Client: How does a nanobody grip a site that combines acidic loops with helices exposing hydrophobic side chains? My target is Immunity protein 30 domain-containing protein.

Target: MLTKDDMLVALHDAITEDQEFELADEIVDAMEASPQPFDLVAPILELIANHPEVDFGSPGELVHFVEKFYHQGYEDLLLESVLKSPTVHNIWMLHRCYNDNDPNLVRQIQTLVGELKKDKTLDSQVRSMIEDLTW

Starting nanobody: EVQLVESGGGLVQAGGSLGLSCSASGLTFSLYYMGWYRQAPGKQREFVARINVNGSTIYADTVKGRFTISRDNAKNTVYLQMNSLKPEDTAVYYCSSKRPFVPKYWGQGTLVTVSS

A model of the two together, with the target as the first chain:
């Protein structure tokens, strides 16, 4: 049985030299079978935020996993992750939540996006992603 | 339709240099990560170099210091300058393009042969 730490190591090792993400099905199965799978959500969001040049998929295994916890705390952790370390990928994940049209969440997302637009230091690719999407 | 067309391949002696180019059409070039991969006979395709939208670059360890990737967005072209070539650099070199949430596109490849 893989520990939480073993699973997190496997996630880091899945980042390839060309900044792609290749995760074995056995690791995905272990994550889903974990006693407390929600405890993996924050570390996964941190991995995504800390590797802005990695393509984690469209949507890919990690996004599918964390989105199972939508309306169970995932969206709050995502908002915090984007505020701290906005990336092209986590902005895209935020927009997936936006598209669900939950009025309270939409307001929170629009507020965060508005603050990011004001940030003069925002990465140009992140700014471009925000501007290309409809909020 | 997206098309990536490589050119510049050929035969070169070990220690020599060769420049590859890849012309892209059917895409908004400035929005794409551009890259080079290579595949030697009987081997899996391997990463060589990537240049991101902001101009930052990533190289495979086997080519660092010898190869330089660059891009010219006005010409929709990515380049690979290969110096200090070795016989193990012999491969078909493929251009690639990628943007987030879009499938990767591939060229047809150009053969580079490095003789001893």
């Amino acid at each position: 049985m893989l520990t939480k730490d073993d699973m997190l190591v496997a996630l880091h090792d899945a980042i390839t030299e060309d900044q792609e993400f290749e995760l074995a099905d056995e690791i995905v199965d272990a994550m889903e079978a974990s006693p407390q799978p929600f405890d993996l959500v924050a570390p996964i969001l941190e991995l995504i935020a800390n590797h802005p040049e990695v393509d984690f998929g469209s949507p890919g295994e990690l996004v599918h996993f964390v989105e199972k916890f939508y309306h169970q705390g995932y969206e709050d952790l995502l908002l915090e992750s984007v505020l701290k370390s906005p990336t092209v990928h986590n902005i895209w994940m935020l927009h997936r939540c936006y598209n669900d049209n939950d009025p309270n969440l939409v307001r929170q997302i629009q507020t965060l996006v508005g603050e990011l637009k004001k940030d003069k230091t925002l990465d140009s690719q992140v700014r471009s992603m925000i501007e290309d999407l409809t909020w | 339709e997206v098309q990536l067309v490589e050119s510049g391949g050929g035969l070169v002696q070990a220690g020599g240099s060769l420049g590859l180019s890849c012309s892209a059409s059917g895409l908004t070039f400035s929005l794409y990560y551009m890259g080079w991969y290579r595949q030697a006979p009987g081997k899996q395709r391997e990463f060589v170099a990537r240049i991101n939208v902001n101009g930052s670059t990533i190289y495979a360890d086997t080519v660092k210091g010898r190869f330089t990737i660059s891009r010219d967005n006005a010409k929709n072209t990515v380049y690979l300058q290969m110096n200090s070539l070795k016989p193990e650099d012999t491969a078909v070199y493929y251009c690639s393009s990628k943007r987030p949430f879009v499938p990767k596109y591939w060229g047809q490849g150009t053969l580079v042969t490095v003789s001893s």

Consultant: It has to cover the hydrophobic surface while finding partners for carboxylates that lose their water. All structures and outcomes here are computed, not measured, with each edit's effect inferred from how a prediction model rates the interface.

Client: What comes of changing the binder's leucine 31 to lysine and lysine 104 to arginine?

Consultant: The modelled interface improves, and both edits carry forward. Leucine 31 has no steady contact, whereas Lys31 in CDR1 forms a salt bridge with target Asp132. Arg104 in CDR3 keeps the bridge to target Glu20. Both suit an acidic surface, but their contributions aren't separated.

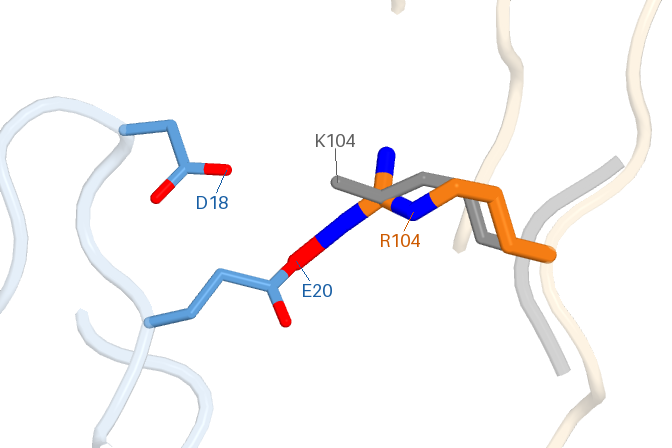
Lysine 104 to arginine near target Asp18 and Glu20, with the old side chain gray, the new orange and the target blue. Throughout, dashed lines are the polar contacts of just the one model drawn; the discussion ignores those that don't recur across predictions.

Client: And tyrosine 33 to serine, asparagine 54 to phenylalanine, arginine 99 to glutamine and phenylalanine 101 to leucine?

Consultant: That scores far below the best design so far, with no reliable placement. It removes the tyrosine that hydrogen-bonds to target Glu20 and Asp55, the arginine paired with target Asp132, and the ring against target Ser58, His89, Trp92 and Met129. Any of these losses could matter.

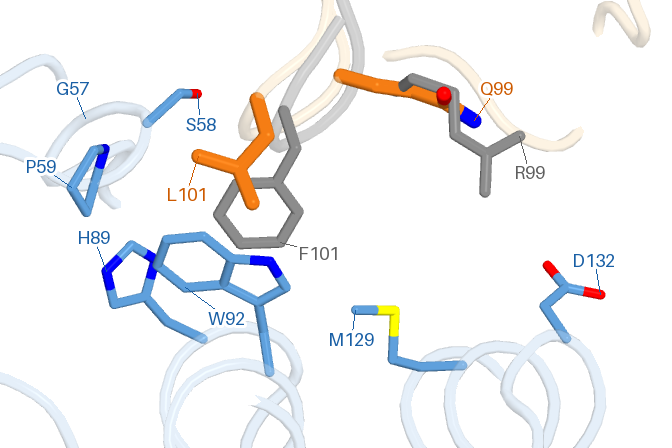
Phenylalanine 101 to leucine and arginine 99 to glutamine, overlaid on the earlier pose near target Trp92 and Asp132.

Client: What about arginine 50 to aspartate alone?

Consultant: It is predicted to impair binding severely. Arg50 in CDR2 hydrogen-bonds to the backbone of target Asp18, Gln19 and Glu53. Aspartate is shorter and brings negative charge toward acidic loops, which may be why no convincing complex emerges.

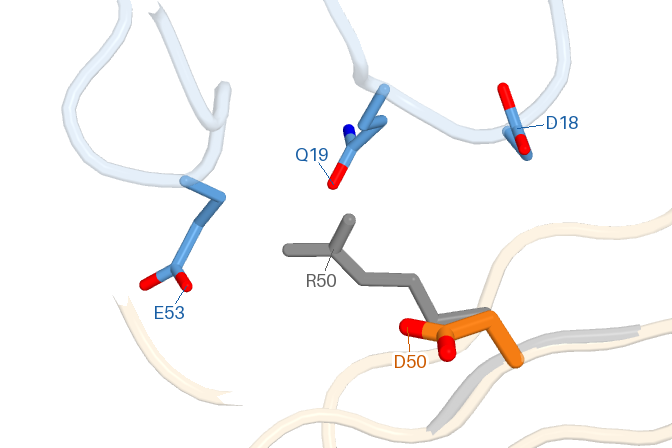
Arginine 50 to aspartate, overlaid on the earlier pose near target Asp18, Gln19 and Glu53.

Client: Lysine 31 to serine, with valine 102 to glycine?

Consultant: The score is about level, and neither is kept. Binder residues 31 and 99 both lose their bridges to target Asp132, suggesting those are dispensable here. Position 102 has no steady contact either way.

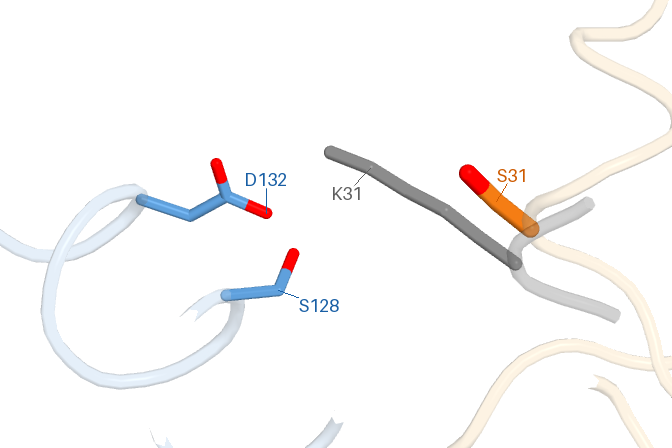
Lysine 31 to serine near target Ser128 and Asp132.

Client: How about arginine 50 to asparagine and phenylalanine 101 to tyrosine?

Consultant: By the model, this is far less likely to bind, and its position is uncertain. Asparagine may not reach arginine's backbone partners, while tyrosine adds a hydroxyl to a largely hydrophobic contact. Either could be responsible.

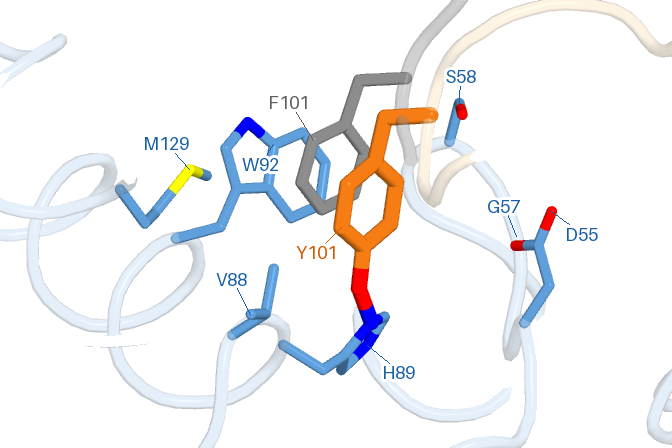
Phenylalanine 101 to tyrosine near target His89, Trp92 and Met129.

Client: Isoleucine 58 to tryptophan?

Consultant: The modelled interface improves greatly, making this the best design so far. Isoleucine at this CDR2 position rests against target Gln19, while tryptophan also reaches target Glu53. Its broad ring probably helps by spanning both loops, since even polar residues offer carbon surface for packing.

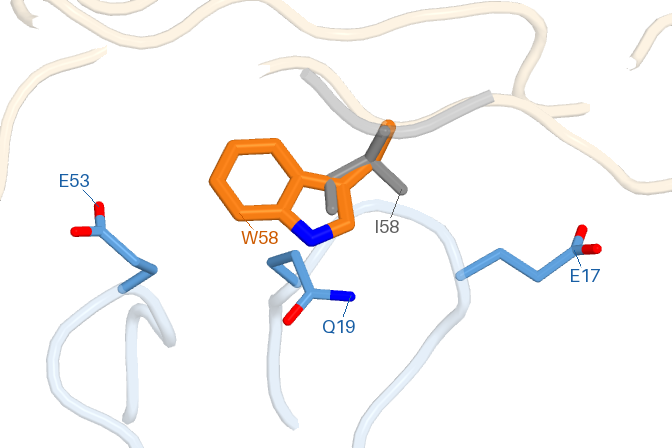
Isoleucine 58 to tryptophan near target Glu17, Gln19 and Glu53.

Client: What of tyrosine 33 to arginine, arginine 50 to histidine, asparagine 52 to aspartate and valine 102 to glutamate?

Consultant: Together they score above the best design so far, and all carry forward. Arg33 trades tyrosine's hydrogen bonds for one to the backbone of target Glu53, previously a partner of binder Arg50. His50 lies against target Asp18 and hydrogen-bonds to Gln19, so the two may share arginine's former job.

Binder Asp52 gives up asparagine's hydrogen bond to target Glu53, and binder Glu102 finds no steady partner. Lys31's bridge and Phe101's packing against target Ser58 also go. No single edit can take the credit.

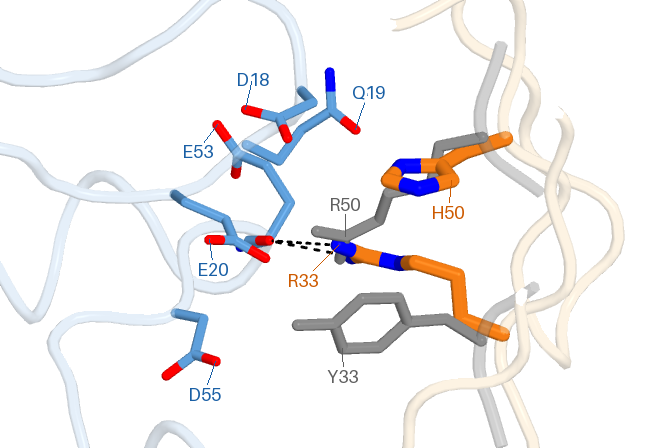
Arginine 50 to histidine and tyrosine 33 to arginine near target Asp18, Gln19 and Glu53.

Client: Tyrosine 32 to histidine and serine 56 to lysine?

Consultant: Predicted binding hardly changes, so neither stays. Neither position holds a steady contact before or after, and a new hydrogen bond from binder Asn54 to target Ser124 brings no evident gain.

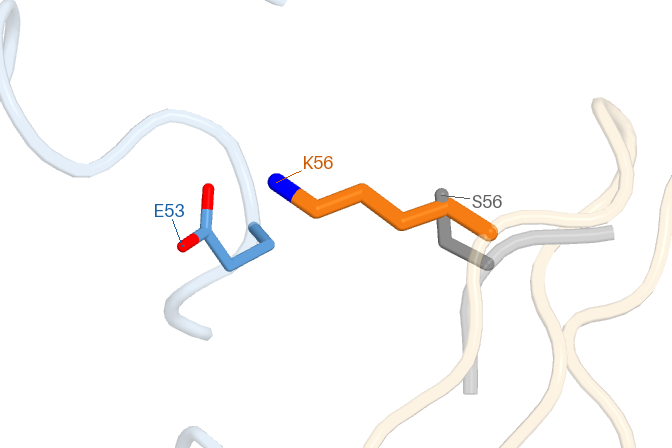
Serine 56 to lysine near target Glu53.

Client: And arginine 33 to serine, histidine 50 to leucine, aspartate 52 to alanine and tyrosine 59 to lysine?

Consultant: This round scores far below the best design so far, without a dependable binding geometry. Losing the hydrogen bonds to target Glu53 and Gln19 is a plausible cause, though the edits at 52 and 59, where contact is marginal, may contribute.

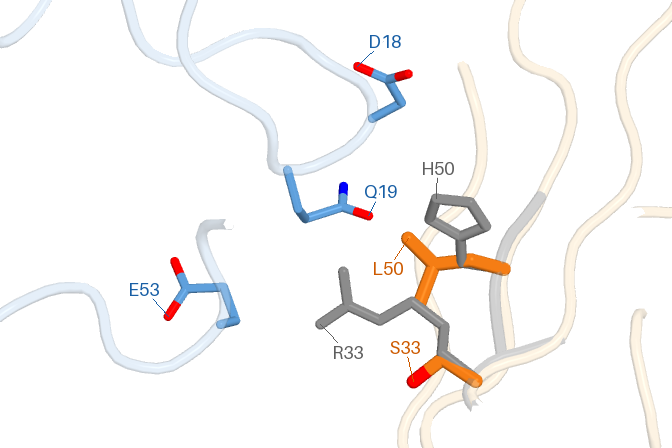
Histidine 50 to leucine and arginine 33 to serine, overlaid on the earlier pose near target Asp18, Gln19 and Glu53.

Client: Asparagine 54 to aspartate, with tyrosine 59 to phenylalanine?

Consultant: The modelled interface deteriorates. These CDR2 positions only graze target Gln125 and Glu17, respectively, before and after, so the contacts don't explain it.

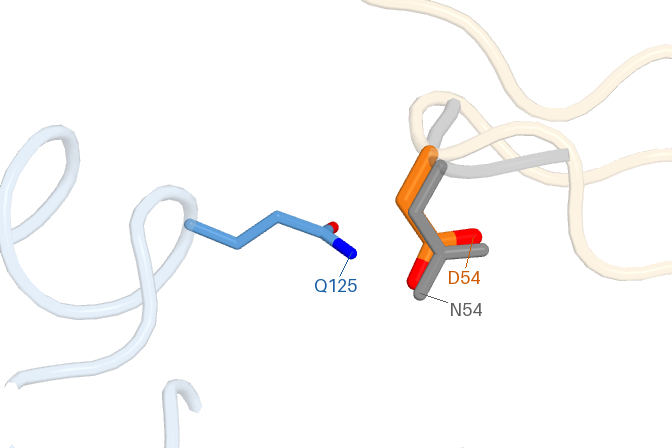
Asparagine 54 to aspartate near target Gln125.

Client: What if asparagine 54 to aspartate comes with serine 56 to lysine?

Consultant: That pair scores about level with the best design so far and isn't kept. Binder Asp54 sits near the like charge of target Asp123. Lys56 has no steady partner, but may offset the binder's added negative charge.

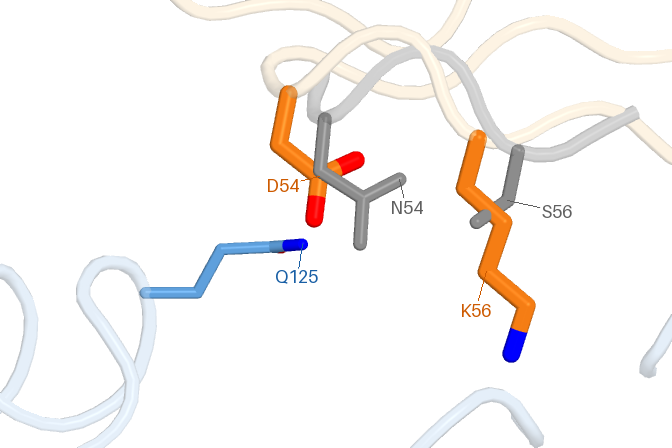
Asparagine 54 to aspartate and serine 56 to lysine near target Gln125.

Client: Aspartate 52 to leucine?

Consultant: Binding becomes far less likely, by the model. Aspartate only brushes target Gln125, whereas leucine presses against target Glu53, perhaps shielding its carboxylate from water. Binder Lys31 regains its bridge, but that doesn't compensate.

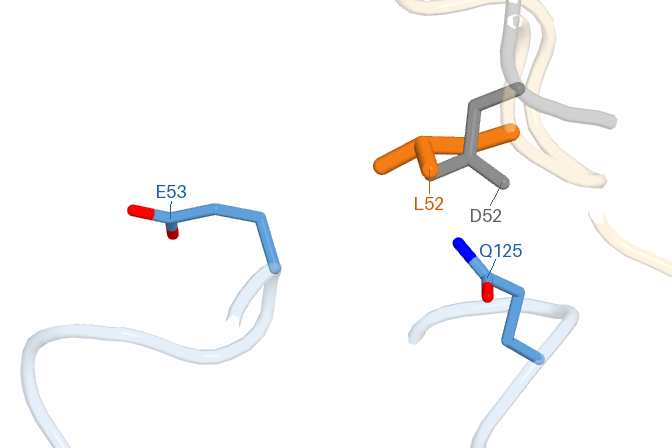
Aspartate 52 to leucine near target Glu53 and Gln125.

Client: And asparagine 54 to aspartate by itself?

Consultant: It is predicted to impair binding. The glancing contact with target Gln125 is unchanged. Extra negative charge facing an acidic target could explain this, and would fit the level result when Lys56 accompanies it.

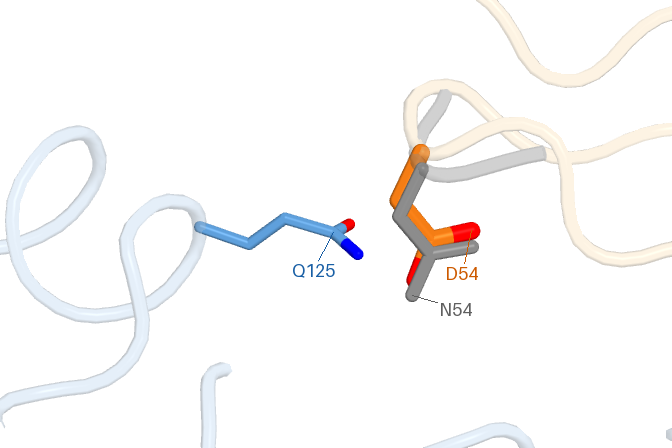
Asparagine 54 to aspartate beside target Gln125.

Client: Aspartate 52 to histidine?

Consultant: The modelled interface deteriorates sharply. Like leucine, histidine settles against target Glu53. Binder Arg33 loses its backbone hydrogen bond there and pairs with target Glu20 instead. Both replacements suggest that position 52 tolerates bulk poorly.

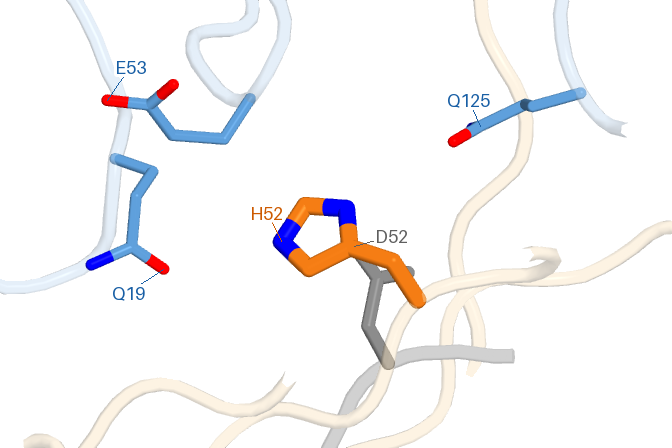
Aspartate 52 to histidine near target Gln19, Glu53 and Gln125.

Client: What about histidine 50 to arginine and tryptophan 58 to isoleucine?

Consultant: These reversions score far below the best design so far. Both residues contact target Asp18 and Gln19, but neither reaches Glu53. That fits tryptophan's earlier benefit, although arginine's share isn't isolated.

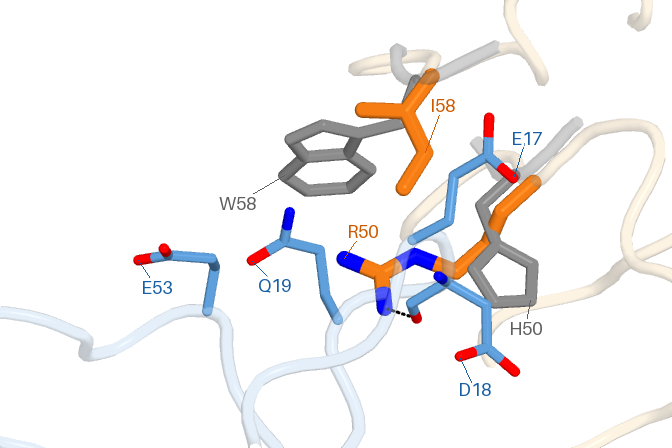
Histidine 50 to arginine and tryptophan 58 to isoleucine near target Asp18, Gln19 and Glu53.

Client: Tryptophan 58 to serine and phenylalanine 101 to tryptophan?

Consultant: The model rates this less likely to bind. Serine merely skims target Glu17 and Gln19, losing the ring's packing. Binder Trp101 keeps target Trp92 but exchanges Val88, His89 and Met129 for the target's Ser58, Pro59 and Arg96. Its effect alone is unknown.

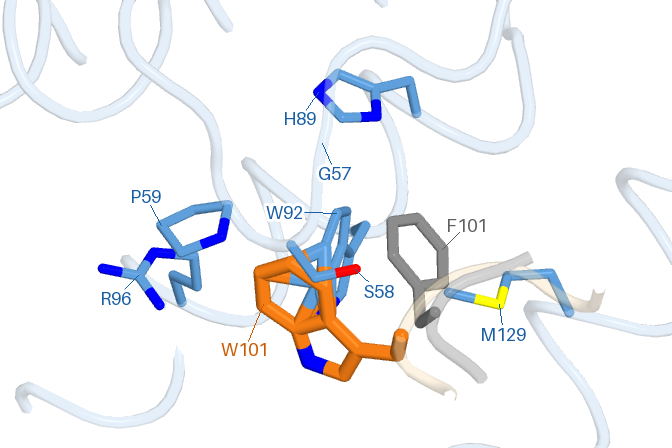
Phenylalanine 101 to tryptophan near target Ser58, Pro59, Trp92 and Arg96.

Client: Arginine 33 to leucine, aspartate 52 to serine, tryptophan 58 to phenylalanine and phenylalanine 101 to glutamate?

Consultant: They are predicted to impair binding greatly, leaving no trustworthy pose. Leucine cannot supply arginine's hydrogen bond, the ring at 58 shrinks, and glutamate would face hydrophobic target Val88, Trp92 and Met129. The damage may be shared.

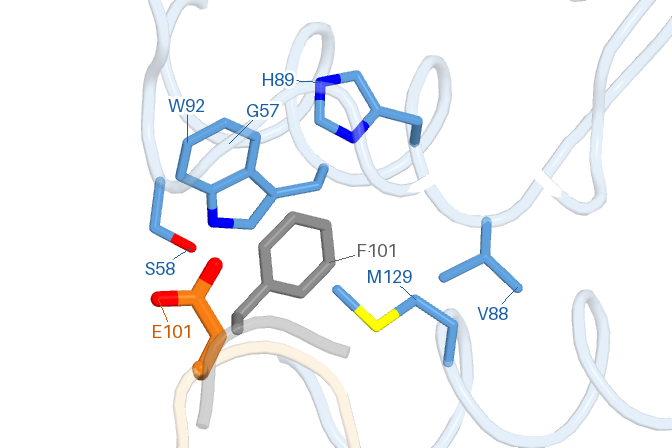
Phenylalanine 101 to glutamate, overlaid on the earlier pose near target Val88, His89, Trp92 and Met129.

Client: Which design is best overall?

Consultant: The one from round seven, which scores far above the start and has a confidently predicted interface. It carries Lys31, Arg33, His50, Asp52, Trp58, Glu102 and Arg104.

Final nanobody: EVQLVESGGGLVQAGGSLGLSCSASGLTFSKYRMGWYRQAPGKQREFVAHIDVNGSTWYADTVKGRFTISRDNAKNTVYLQMNSLKPEDTAVYYCSSKRPFEPRYWGQGTLVTVSS

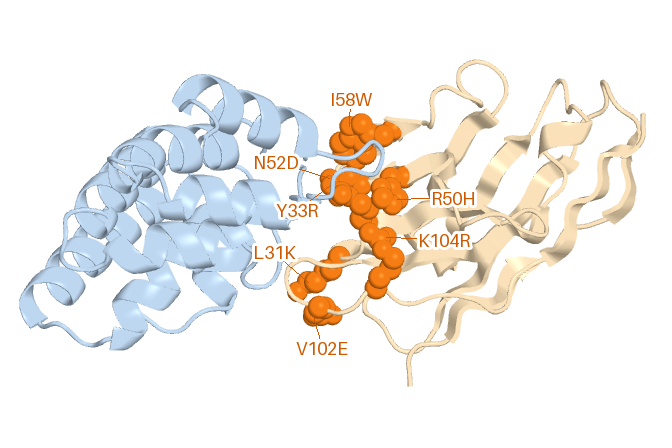
The final complex, with the target pale blue, the binder pale orange and changed side chains as orange spheres.

Client: So what does this target want from a binder?

Consultant: The predictions favor aromatic packing alongside partners for the acidic loops. Binder Trp58, across target Gln19 and Glu53, has the clearest support. Phe101 covers the hydrophobic helical patch, though it is never edited alone. Hydrogen-bonding Arg33 and His50 engage the loops, while framework Tyr37 and Phe47 rest against target Asp18. In CDR3, positive Lys98, Arg99 and Arg104 pair with target Asp55, Asp132 and Glu20, respectively, although the Asp132 bridge seems dispensable.

They also favor a small polar residue at binder position 52, and disfavor leucine or histidine there, aspartate at 50 and uncompensated negative charge at 54.